Side-chain changes in an antibody against a bacterial carrier domain

The target is a bacterial carrier domain-containing protein, possibly just one domain of it: MNKQHVIDDLYLIMKDDMQLPHMDQFHANARLNQDLYLDSVQFLQLLLNLELKKGYNIPDDALSGEAFVSVDSLAEFLLSLQQEAV

The starting antibody Fv, numbered sequentially along each chain, is: VH: QVQLQQSGPRLVRPSQTLSLTCAISGDSVSSTSVEWSWIRQSPSRGLEWLGRTYYRGSWYNDYAVSVKSRITVNPDTSRNQFTLQLNSVTPEDTALYYCARVTFGGGTVFPMFDYWGQGTLVTVSS VL: QSALTQPASVSGSPGQSITISCTGTSSDRRGRSFVSWYQQHPDKAPKVLLYEVSKRASGVSSRFSGSKSGNTASLTISGLQAEDQADYHCSSVNLPRKYVFGGGTKLTVL

Backbone model:
């Protein structure tokens, strides 16, 4: 698993499972709120889908605001959590 | 500077519709970076979020489960305001009603209610 | 019933530190990362103090700090002053309720 794999998973979940609007604006540097219009409720749903459909490990205590600015920063954060899993 | 100015009647009879307006200055109701919410406050329930409206290329609404069958929140872009309508009110709907803006600090997904209206005490009584 | 539980009241003397808790259910644990805190003086609208657990809103004194552990977020007010006497509310996000508020805490400065 690498960062691009995580970005691809983010795209598929947001596009196909969540059917979010504005997915034509999706790219690594897209800002989650300002460009993709992801709100806190949709963000919680995104995390749940990653766990249930893609098997990500996302501990409740690990969430950090700096990681949740862009697609790239979220993907890097998620990747780091999978590499720490036992 | 963002200001939210509320208006509407202070006394409503049971079974009628409670209707309030929140006029916005210093921002646009159609801003794609914020949300517009109604919250009420009573001694028995404290602060209670009721619903929101927001623009993200289209208009969206979300409502609290407790009032979902009776509530409507509508934007009015021509007057730069948004409204609350709560149908079939009972004395349990007596509360201090606030409108508020929700913004997301630092461009993240973390919300805060950063500007509030002055509050409107609505009494539901016969 | 509020989804977030706060103590009904707390008190402290000027110069002391006090902590106000905000506890959710285990099913809403992830929502604790979205906690924000509000100060409300009598007859006034709430004013945001903190968001994202511990980040201060613009113009808010560094005497206000926040943390979380497990299902509980906490607001700490250090160097307590008379003007801190107010009601304090926490707010969070959960599915399916969207935004939720705690029951509120009345702080008395003795």
């Amino acid at each position: 698993m690498n960062k691009q794999h995580v970005i691809d998973d983010l795209y598929l979940i947001m596009k196909d499972d969540m059917q979010l609007p504005h997915m034509d604006q999706f790219h690594a540097n897209a800002r989650l709120n300002q460009d993709l219009y992801l709100d806190s409720v949709q963000f919680l749903q995104l995390l749940l889908n990653l766990e249930l459909k893609k098997g990500y490990n996302i501990p409740d205590d690990a969430l950090s605001g700096e990681a949740f600015v862009s697609v790239d920063s979220l993907a890097e954060f998620l990747l780091s959590l999978q590499q720490e899993a036992v | 500077q963002v200001q939210l100015q509320q208006s509407g009647p202070r006394l409503v009879r049971p079974s009628q519709t409670l209707s309030l307006t929140c006029a916005i200055s210093g921002d646009s109701v159609s801003s794609t970076s914020v949300e517009w919410s109604w919250i009420r406050q009573s001694p028995s329930r404290g602060l209670e979020w009721l619903g929101r409206t927001y623009y993200r290329g289209s208009w969206y609404n979300d409502y609290a489960v407790s009032v979902k069958s009776r509530i409507t929140v509508n934007p009015d872009t021509s007057r730069n305001q948004f409204t609350l309508q709560l149908n079939s009110v009972t004395p349990e709907d007596t509360a201090l009603y606030y409108c508020a803006r929700v913004t997301f600090g630092g461009g993240t997904v973390f919300p805060m209610f950063d500007y509030w209206g002055q509050g409107t005490l609505v009494t539901v009584s016969s | 019933q509020s989804a977030l539980t706060q103590p009904a009241s707390v008190s402290g003397s000027p110069g002391q530190s006090i902590t106000i808790s905000c506890t959710g259910t285990s099913s809403d644990r992830r929502g604790r990362s979205f906690v924000s805190w509000y100060q409300q003086h009598p007859d006034k609208a709430p004013k945001v103090l903190l968001y994202e657990v511990s980040k201060r809103a613009s113009g808010v004194s560094s005497r206000f700090s926040g943390s979380k552990s497990g299902n509980t977020a906490s607001l700490t007010i250090s160097g307590l002053q008379a003007e801190d006497q107010a009601d304090y509310h926490c707010s969070s996000v959960n599915l399916p309720r969207k935004y939720v508020f705690g029951g509120g805490t009345k702080l008395t400065v003795l």

All structures here, and all judgments of whether a change strengthens, weakens or preserves binding, are computed rather than measured.

The first trial changes light Lys98 to Val in CDR-L3, where the lysine rests against target Val41. The variant behaves as an improved binder in the prediction and becomes the running best. The valine touches the same helix residue, so the likely benefit is a better chemical match: a compact, nonpolar side chain replaces a long, charged one beside a hydrophobic partner.

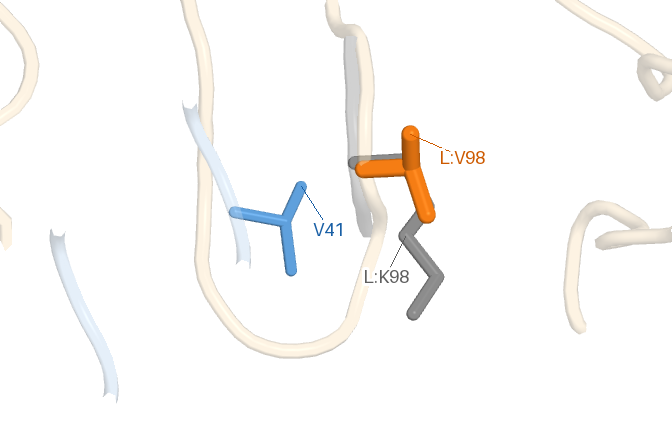
Light Lys98 to Val beside target Val41, with the old side chain in gray, the new one in orange and the target in blue. The close-ups each come from a single predicted structure, whose polar contacts are dashed; the text goes by what most predictions agree on, which may be fewer bonds.

The second trial changes light Arg29 to Pro in CDR-L1. The arginine lies against target Asp60 and forms a salt bridge with Asp61. The modelled interface is plausibly less stable afterward, so the arginine stays. Proline still touches Asp60 but cannot pair with a carboxylate. Losing a positive charge beside this acidic loop may be the cost, and proline may also constrain the backbone.

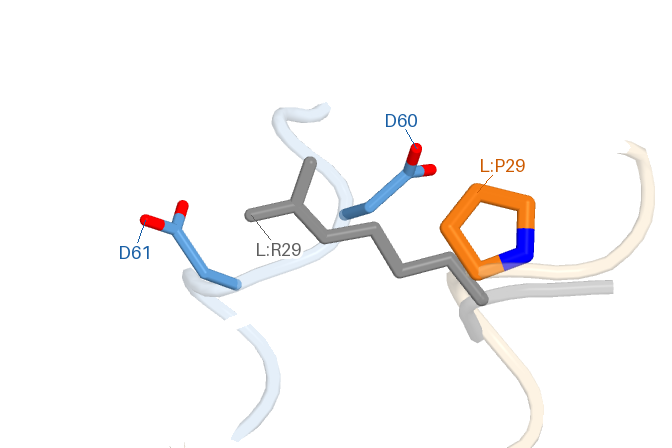
Light Arg29 to Pro, with target Asp60 and Asp61.

The third trial changes heavy Thr108 to Asp in CDR-H3, where the threonine only grazes target Asn33, Phe68 and Val69. The variant is expected to fall far short of the running best and is dropped. The aspartate brushes target Asn33, Gly65 and Val69, while heavy Thr32 loses target Tyr37 and light Arg29 loses its bridge to target Asp61. A carboxylate is probably costly in these largely nonpolar surroundings, where it gains no charged partner.

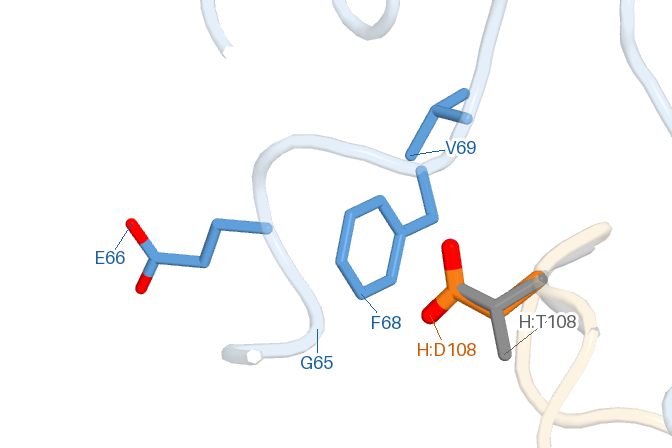
Heavy Thr108 to Asp, with target Gly65, Glu66, Phe68 and Val69.

The fourth trial changes light Arg30 to Asn and light Val93 to Gln. Arg30, in CDR-L1, touches target Leu44 and Leu63, forms salt bridges with Glu51 and Asp60, and hydrogen-bonds to the Ile58 backbone. Val93, in CDR-L3, sits against target Ser40, Val41 and Leu44. Compared with the running best, the pair is computed to be worse and is set aside. The antibody shifts on the target, with Asn30 scarcely reaching Asp60, and Gln93 touching target Asp39 and hydrogen-bonding to Ser40. Both salt bridges and hydrophobic contacts are given up, so either change could be responsible.

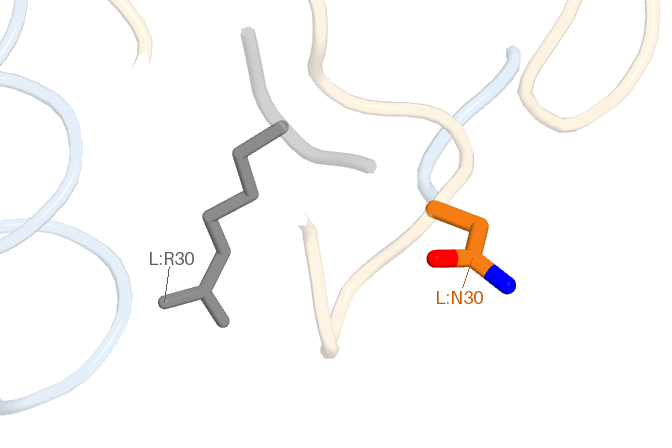
Light Arg30 to Asn, with the old binder laid onto the new pose and no target residue near enough to draw.

The fifth trial changes light Arg29 to Lys and light Ser33 to Arg, both in CDR-L1. Arg29 engages target Asp60 and Asp61, while Ser33 touches target Leu63 and hydrogen-bonds to its backbone. As a result, predicted affinity decreases, and neither change is kept. Lys29 touches Asp60 without bridging to Asp61, and Arg33 stays against Leu63 but bonds to the Asp60 backbone instead. Extra positive charge near this acidic loop is apparently not enough, perhaps because reach and geometry matter too.

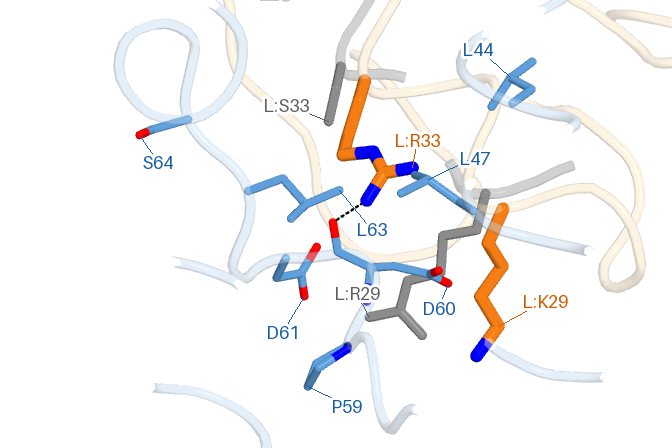
Light Ser33 to Arg and Arg29 to Lys, with target residues including Asp60, Asp61 and Leu63.

The sixth trial changes heavy Tyr54 to Arg in CDR-H2 and heavy Phe104 to Tyr in CDR-H3. Tyr54 only skims target Asp39, and Phe104 lies against target Asn33 and Asp39. The predicted outcome is a gain in binding, and both changes join the running best. Arg54 forms a salt bridge with Asp39 and Tyr104 keeps the ring's contacts, although light Arg29 loses its bridge to target Asp61. The new charge pair is an attractive explanation, but a hydroxyl may also suit this polar patch, and the trial cannot separate the two.

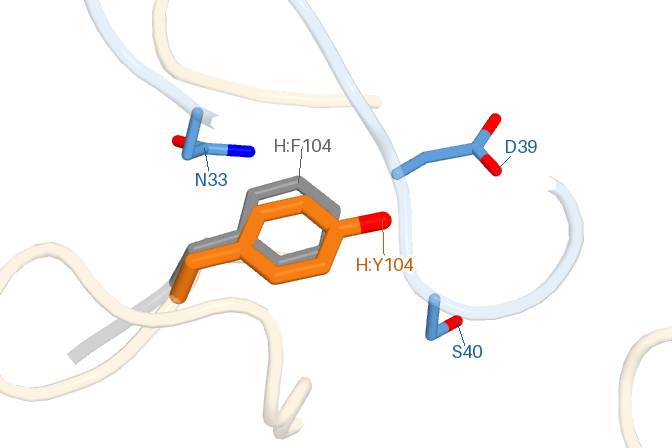
Heavy Phe104 to Tyr, with target Asn33, Asp39 and Ser40.

The seventh trial changes light Pro96 to Glu and light Arg97 to Thr, CDR-L3 residues with no persistent contact with the target. The variant is modelled as an improved binder, and both changes are carried forward. Neither new residue makes a lasting contact, and light Leu95 loses its touch on target Val41. The contacts do not explain this gain.

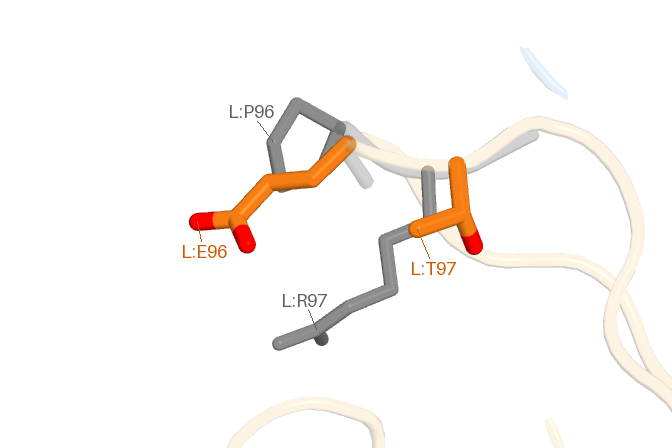
Light Pro96 to Glu and Arg97 to Thr, with no target residue near enough to draw.

The eighth trial changes light Arg30 to Lys and light Val98 to Thr. Arg30 now lies along target Leu44, Leu47, Ile58, Asp60 and Leu63, with its salt bridges and backbone hydrogen bond intact. Val98 touches target Val41. The computed interface is plausibly less stable, so the running best stands. Lys30 keeps the polar interactions but loses Leu44, Thr98 still meets Val41, and heavy Val109 loses target Phe68. Poorer hydrophobic contact at either changed position could account for the decline.

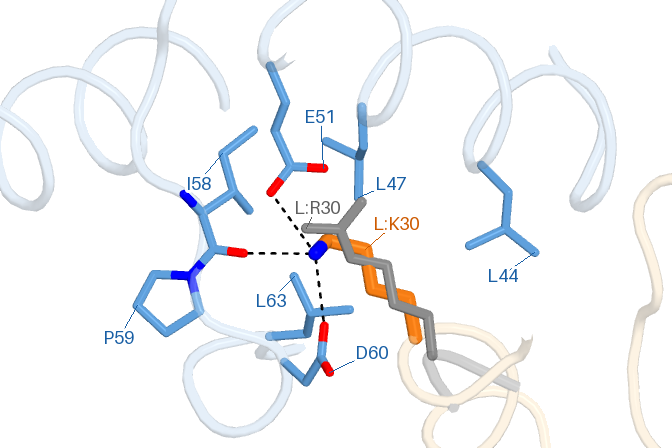
Light Arg30 to Lys, with target residues including Leu44, Glu51, Ile58 and Asp60.

The ninth trial changes only light Arg30 to Val, replacing the side chain that runs past the target's leucines to Glu51 and Asp60. The variant is expected to fall short of the running best and is discarded. Valine makes no sustained contact, and its neighbours rearrange. Light Arg29 and Arg32 meet target Leu44, and Arg32 bridges to Glu51, but Arg29 leaves Asp60 and light Ser33 leaves target Leu63. Valine seems too short for this site, and the neighbours apparently compensate only in part.

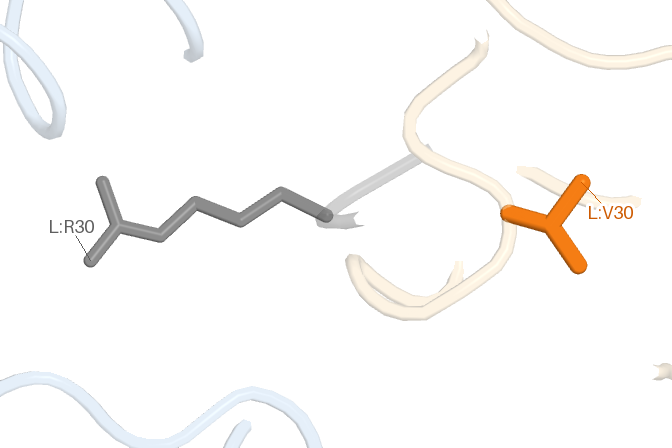
Light Arg30 to Val, with the old binder laid onto the new pose and no target residue close enough to appear.

The tenth trial changes heavy Phe110 to Ser and light Arg30 to Tyr. Phe110, in CDR-H3, covers target Gly65 and Phe68, while Arg30 occupies its mixed hydrophobic and acidic site. The pair is computed to be about equivalent to the running best, which stays unchanged. Tyr30 touches target Leu47, Ile58, Asp60 and Leu63 and hydrogen-bonds to Glu51 and the Ile58 backbone. Ser110 hardly reaches Phe68, and light Glu52 loses its bond to the Gly65 backbone, but heavy Thr108 picks up Phe68 and heavy Val109 gains target Leu38 and Ser40. Tyrosine may imitate much of arginine's role while CDR-H3 makes up for its missing ring.

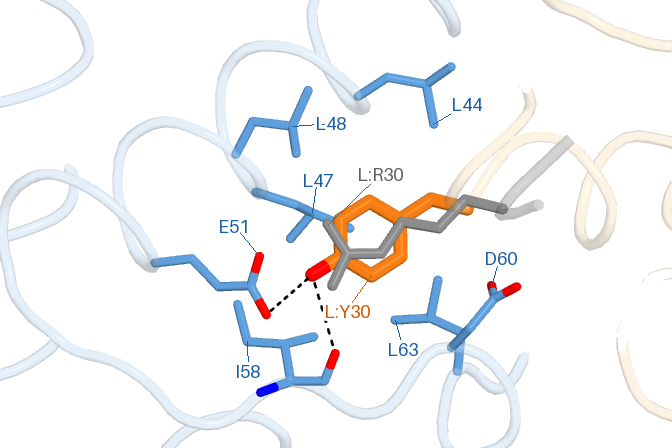
Light Arg30 to Tyr, with target residues including Leu47, Glu51, Ile58 and Leu63.

The eleventh trial changes heavy Thr32 to Tyr and light Arg30 to Met. Thr32, in CDR-H1, rests on target Tyr37, and Arg30 holds target Glu51, Asp60 and the nearby hydrophobic residues. Predicted affinity decreases sharply, and both changes are dropped. Tyr32 still meets Tyr37, while Met30 retains only target Leu44 and Leu47. The absence of a polar tip on methionine is a likely cause, though the added bulk at heavy 32 may contribute.

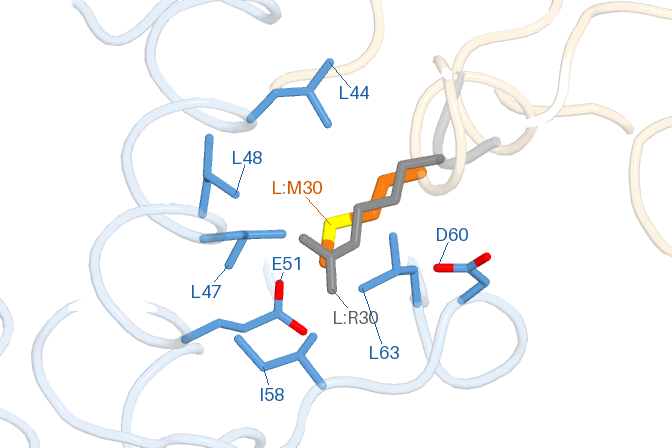
Light Arg30 to Met, with target residues including Leu44, Leu47, Glu51 and Asp60.

The twelfth trial changes heavy Tyr104 to Phe and light Arg30 to Tyr. Tyr104 contacts target Asn33 and Asp39, and Arg30 bridges to target Glu51 and Asp60. The computed outcome is a loss of binding, so the running best remains. Phe104 touches only Asn33. Tyr30 again hydrogen-bonds to Glu51 and the target Ile58 backbone, and lies broadly across the target's leucines. Since Tyr30 was tolerated earlier, suspicion falls on the lost hydroxyl at heavy 104, but the accompanying changes differ, so this remains an inference.

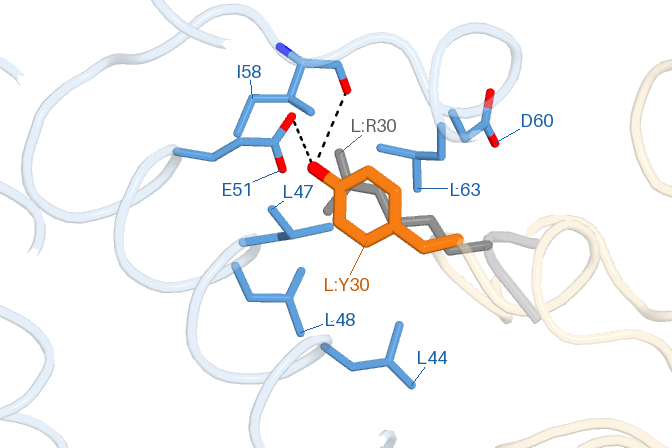
Light Arg30 to Tyr, with target residues including Leu44, Leu48, Glu51 and Ile58.

The thirteenth trial changes heavy Tyr104 to Arg and heavy Gly107 to Asp, both in CDR-H3. The tyrosine leans on target Asn33 and Asp39, and the glycine faintly contacts target Asn33, Gln34, Phe68 and Val69. The variant behaves as a severely compromised binder in the prediction and is not kept. Arg104 merely grazes Asn33, while Asp107 hydrogen-bonds to Gln34 and presses against Val69. Heavy Asp62 comes near the like-charged Asp39, heavy Val109 loses Phe68, and light Arg30 no longer lies against target Ile58. Removing the ring and placing a charge beside nonpolar residues may both hurt.

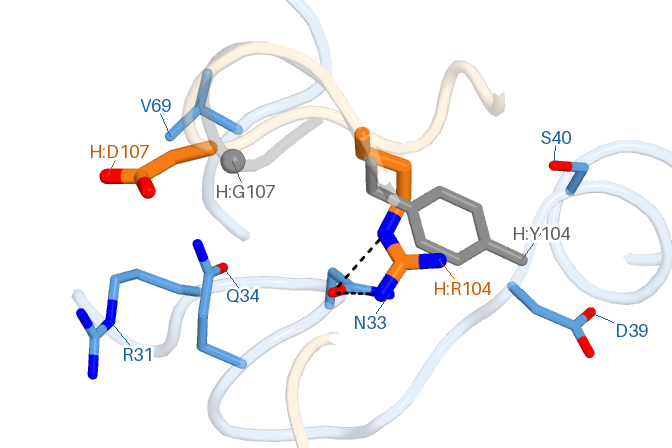
Heavy Gly107 to Asp and Tyr104 to Arg, with target residues including Asn33, Gln34, Asp39 and Val69.

The fourteenth trial changes heavy Tyr104 to Phe and light Val98 to Lys, restoring the starting residues. Tyr104 touches target Asn33 and Asp39, and Val98 touches target Val41. The modelled interface is plausibly much less stable, and the running best is retained. Phe104 again loses Asp39, while Lys98 remains on Val41. Light Arg29 and Arg30 also lose close contact with target Asp60 and Ile58, respectively. This fits the earlier evidence for Val98 and Tyr104 without showing how much each contributes.

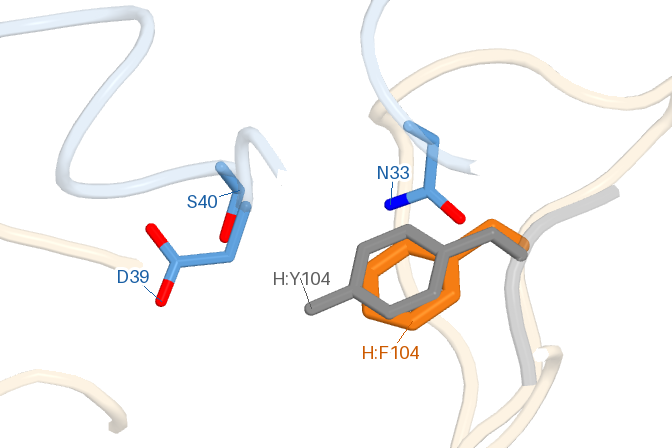
Heavy Tyr104 to Phe, with target Asn33, Asp39 and Ser40.

The fifteenth trial changes light Leu95 to Lys in CDR-L3, where the leucine nestles against target Leu44 and Gln45. The variant is expected to bind less well than the running best and is set aside. Lysine only brushes target Val41, Leu44, Gln45 and Leu48. Light Arg29 regains its bridge to target Asp61, while light Arg30 loses close contact with target Ile58. This mostly hydrophobic helix face probably suits leucine better than a flexible, charged side chain.

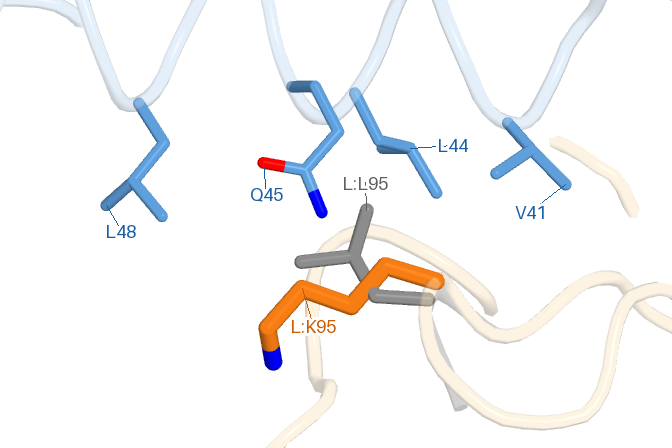
Light Leu95 to Lys, with target Val41, Leu44, Gln45 and Leu48.

The sixteenth trial changes heavy Arg56 to Lys in CDR-H2. The arginine lies against target Tyr37 and makes a backbone hydrogen bond to target His22. Against the running best, the variant is computed to be about equivalent, and the arginine stays. Lysine keeps both interactions, though light Arg30 again loosens from target Ile58. The tolerance is reasonable, since a backbone bond needs no particular side chain and either long residue can lie against a ring.

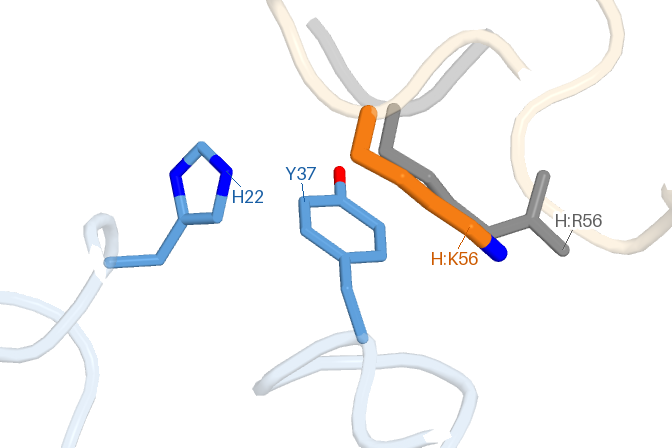
Heavy Arg56 to Lys, with target His22 and Tyr37.

The overall best design comes from the seventh trial. It carries heavy Tyr54 to Arg and Phe104 to Tyr, with light Pro96 to Glu, Arg97 to Thr and Lys98 to Val. It is predicted to bind far better than the start, and its interface is modelled with confidence.

Its sequence is: VH: QVQLQQSGPRLVRPSQTLSLTCAISGDSVSSTSVEWSWIRQSPSRGLEWLGRTRYRGSWYNDYAVSVKSRITVNPDTSRNQFTLQLNSVTPEDTALYYCARVTYGGGTVFPMFDYWGQGTLVTVSS VL: QSALTQPASVSGSPGQSITISCTGTSSDRRGRSFVSWYQQHPDKAPKVLLYEVSKRASGVSSRFSGSKSGNTASLTISGLQAEDQADYHCSSVNLETVYVFGGGTKLTVL

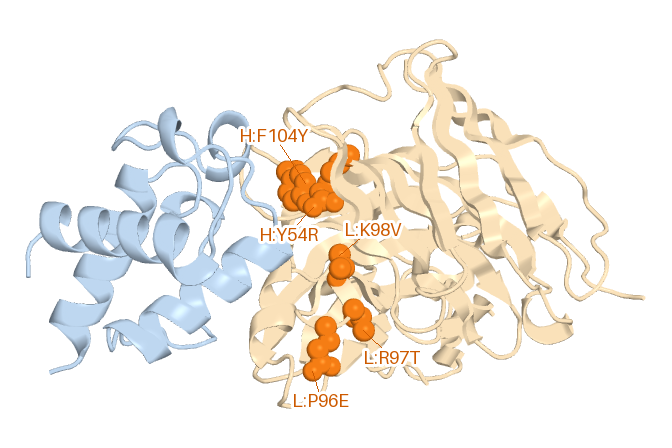
The whole final complex, with the target in pale blue, the binder in pale orange and the side chains that differ from the start as orange spheres.

For the target helix bearing Val41 and Leu44, the predictions favor nonpolar partners: valine at light 98 and leucine at light 95, alongside the retained light Phe34 and Val93. At light 30 they favor a long side chain with a polar tip, able to cross the target's leucines and reach Glu51 and the Ile58 backbone. Arginine serves well, and tyrosine keeps pace in only one combination. Arginine is also preferred at light 29, beside target Asp60 and Asp61.

Around target Asp39, which already pairs with heavy Arg52, the predictions favor heavy Arg54 together with Tyr104, while heavy 56 accepts arginine or lysine. Light Glu96 and Thr97 are favored as a pair, for no reason visible in the contacts. The predictions argue against lysine on the hydrophobic helix, short or purely nonpolar residues at light 30, and aspartate in CDR-H3 near target Phe68 and Val69.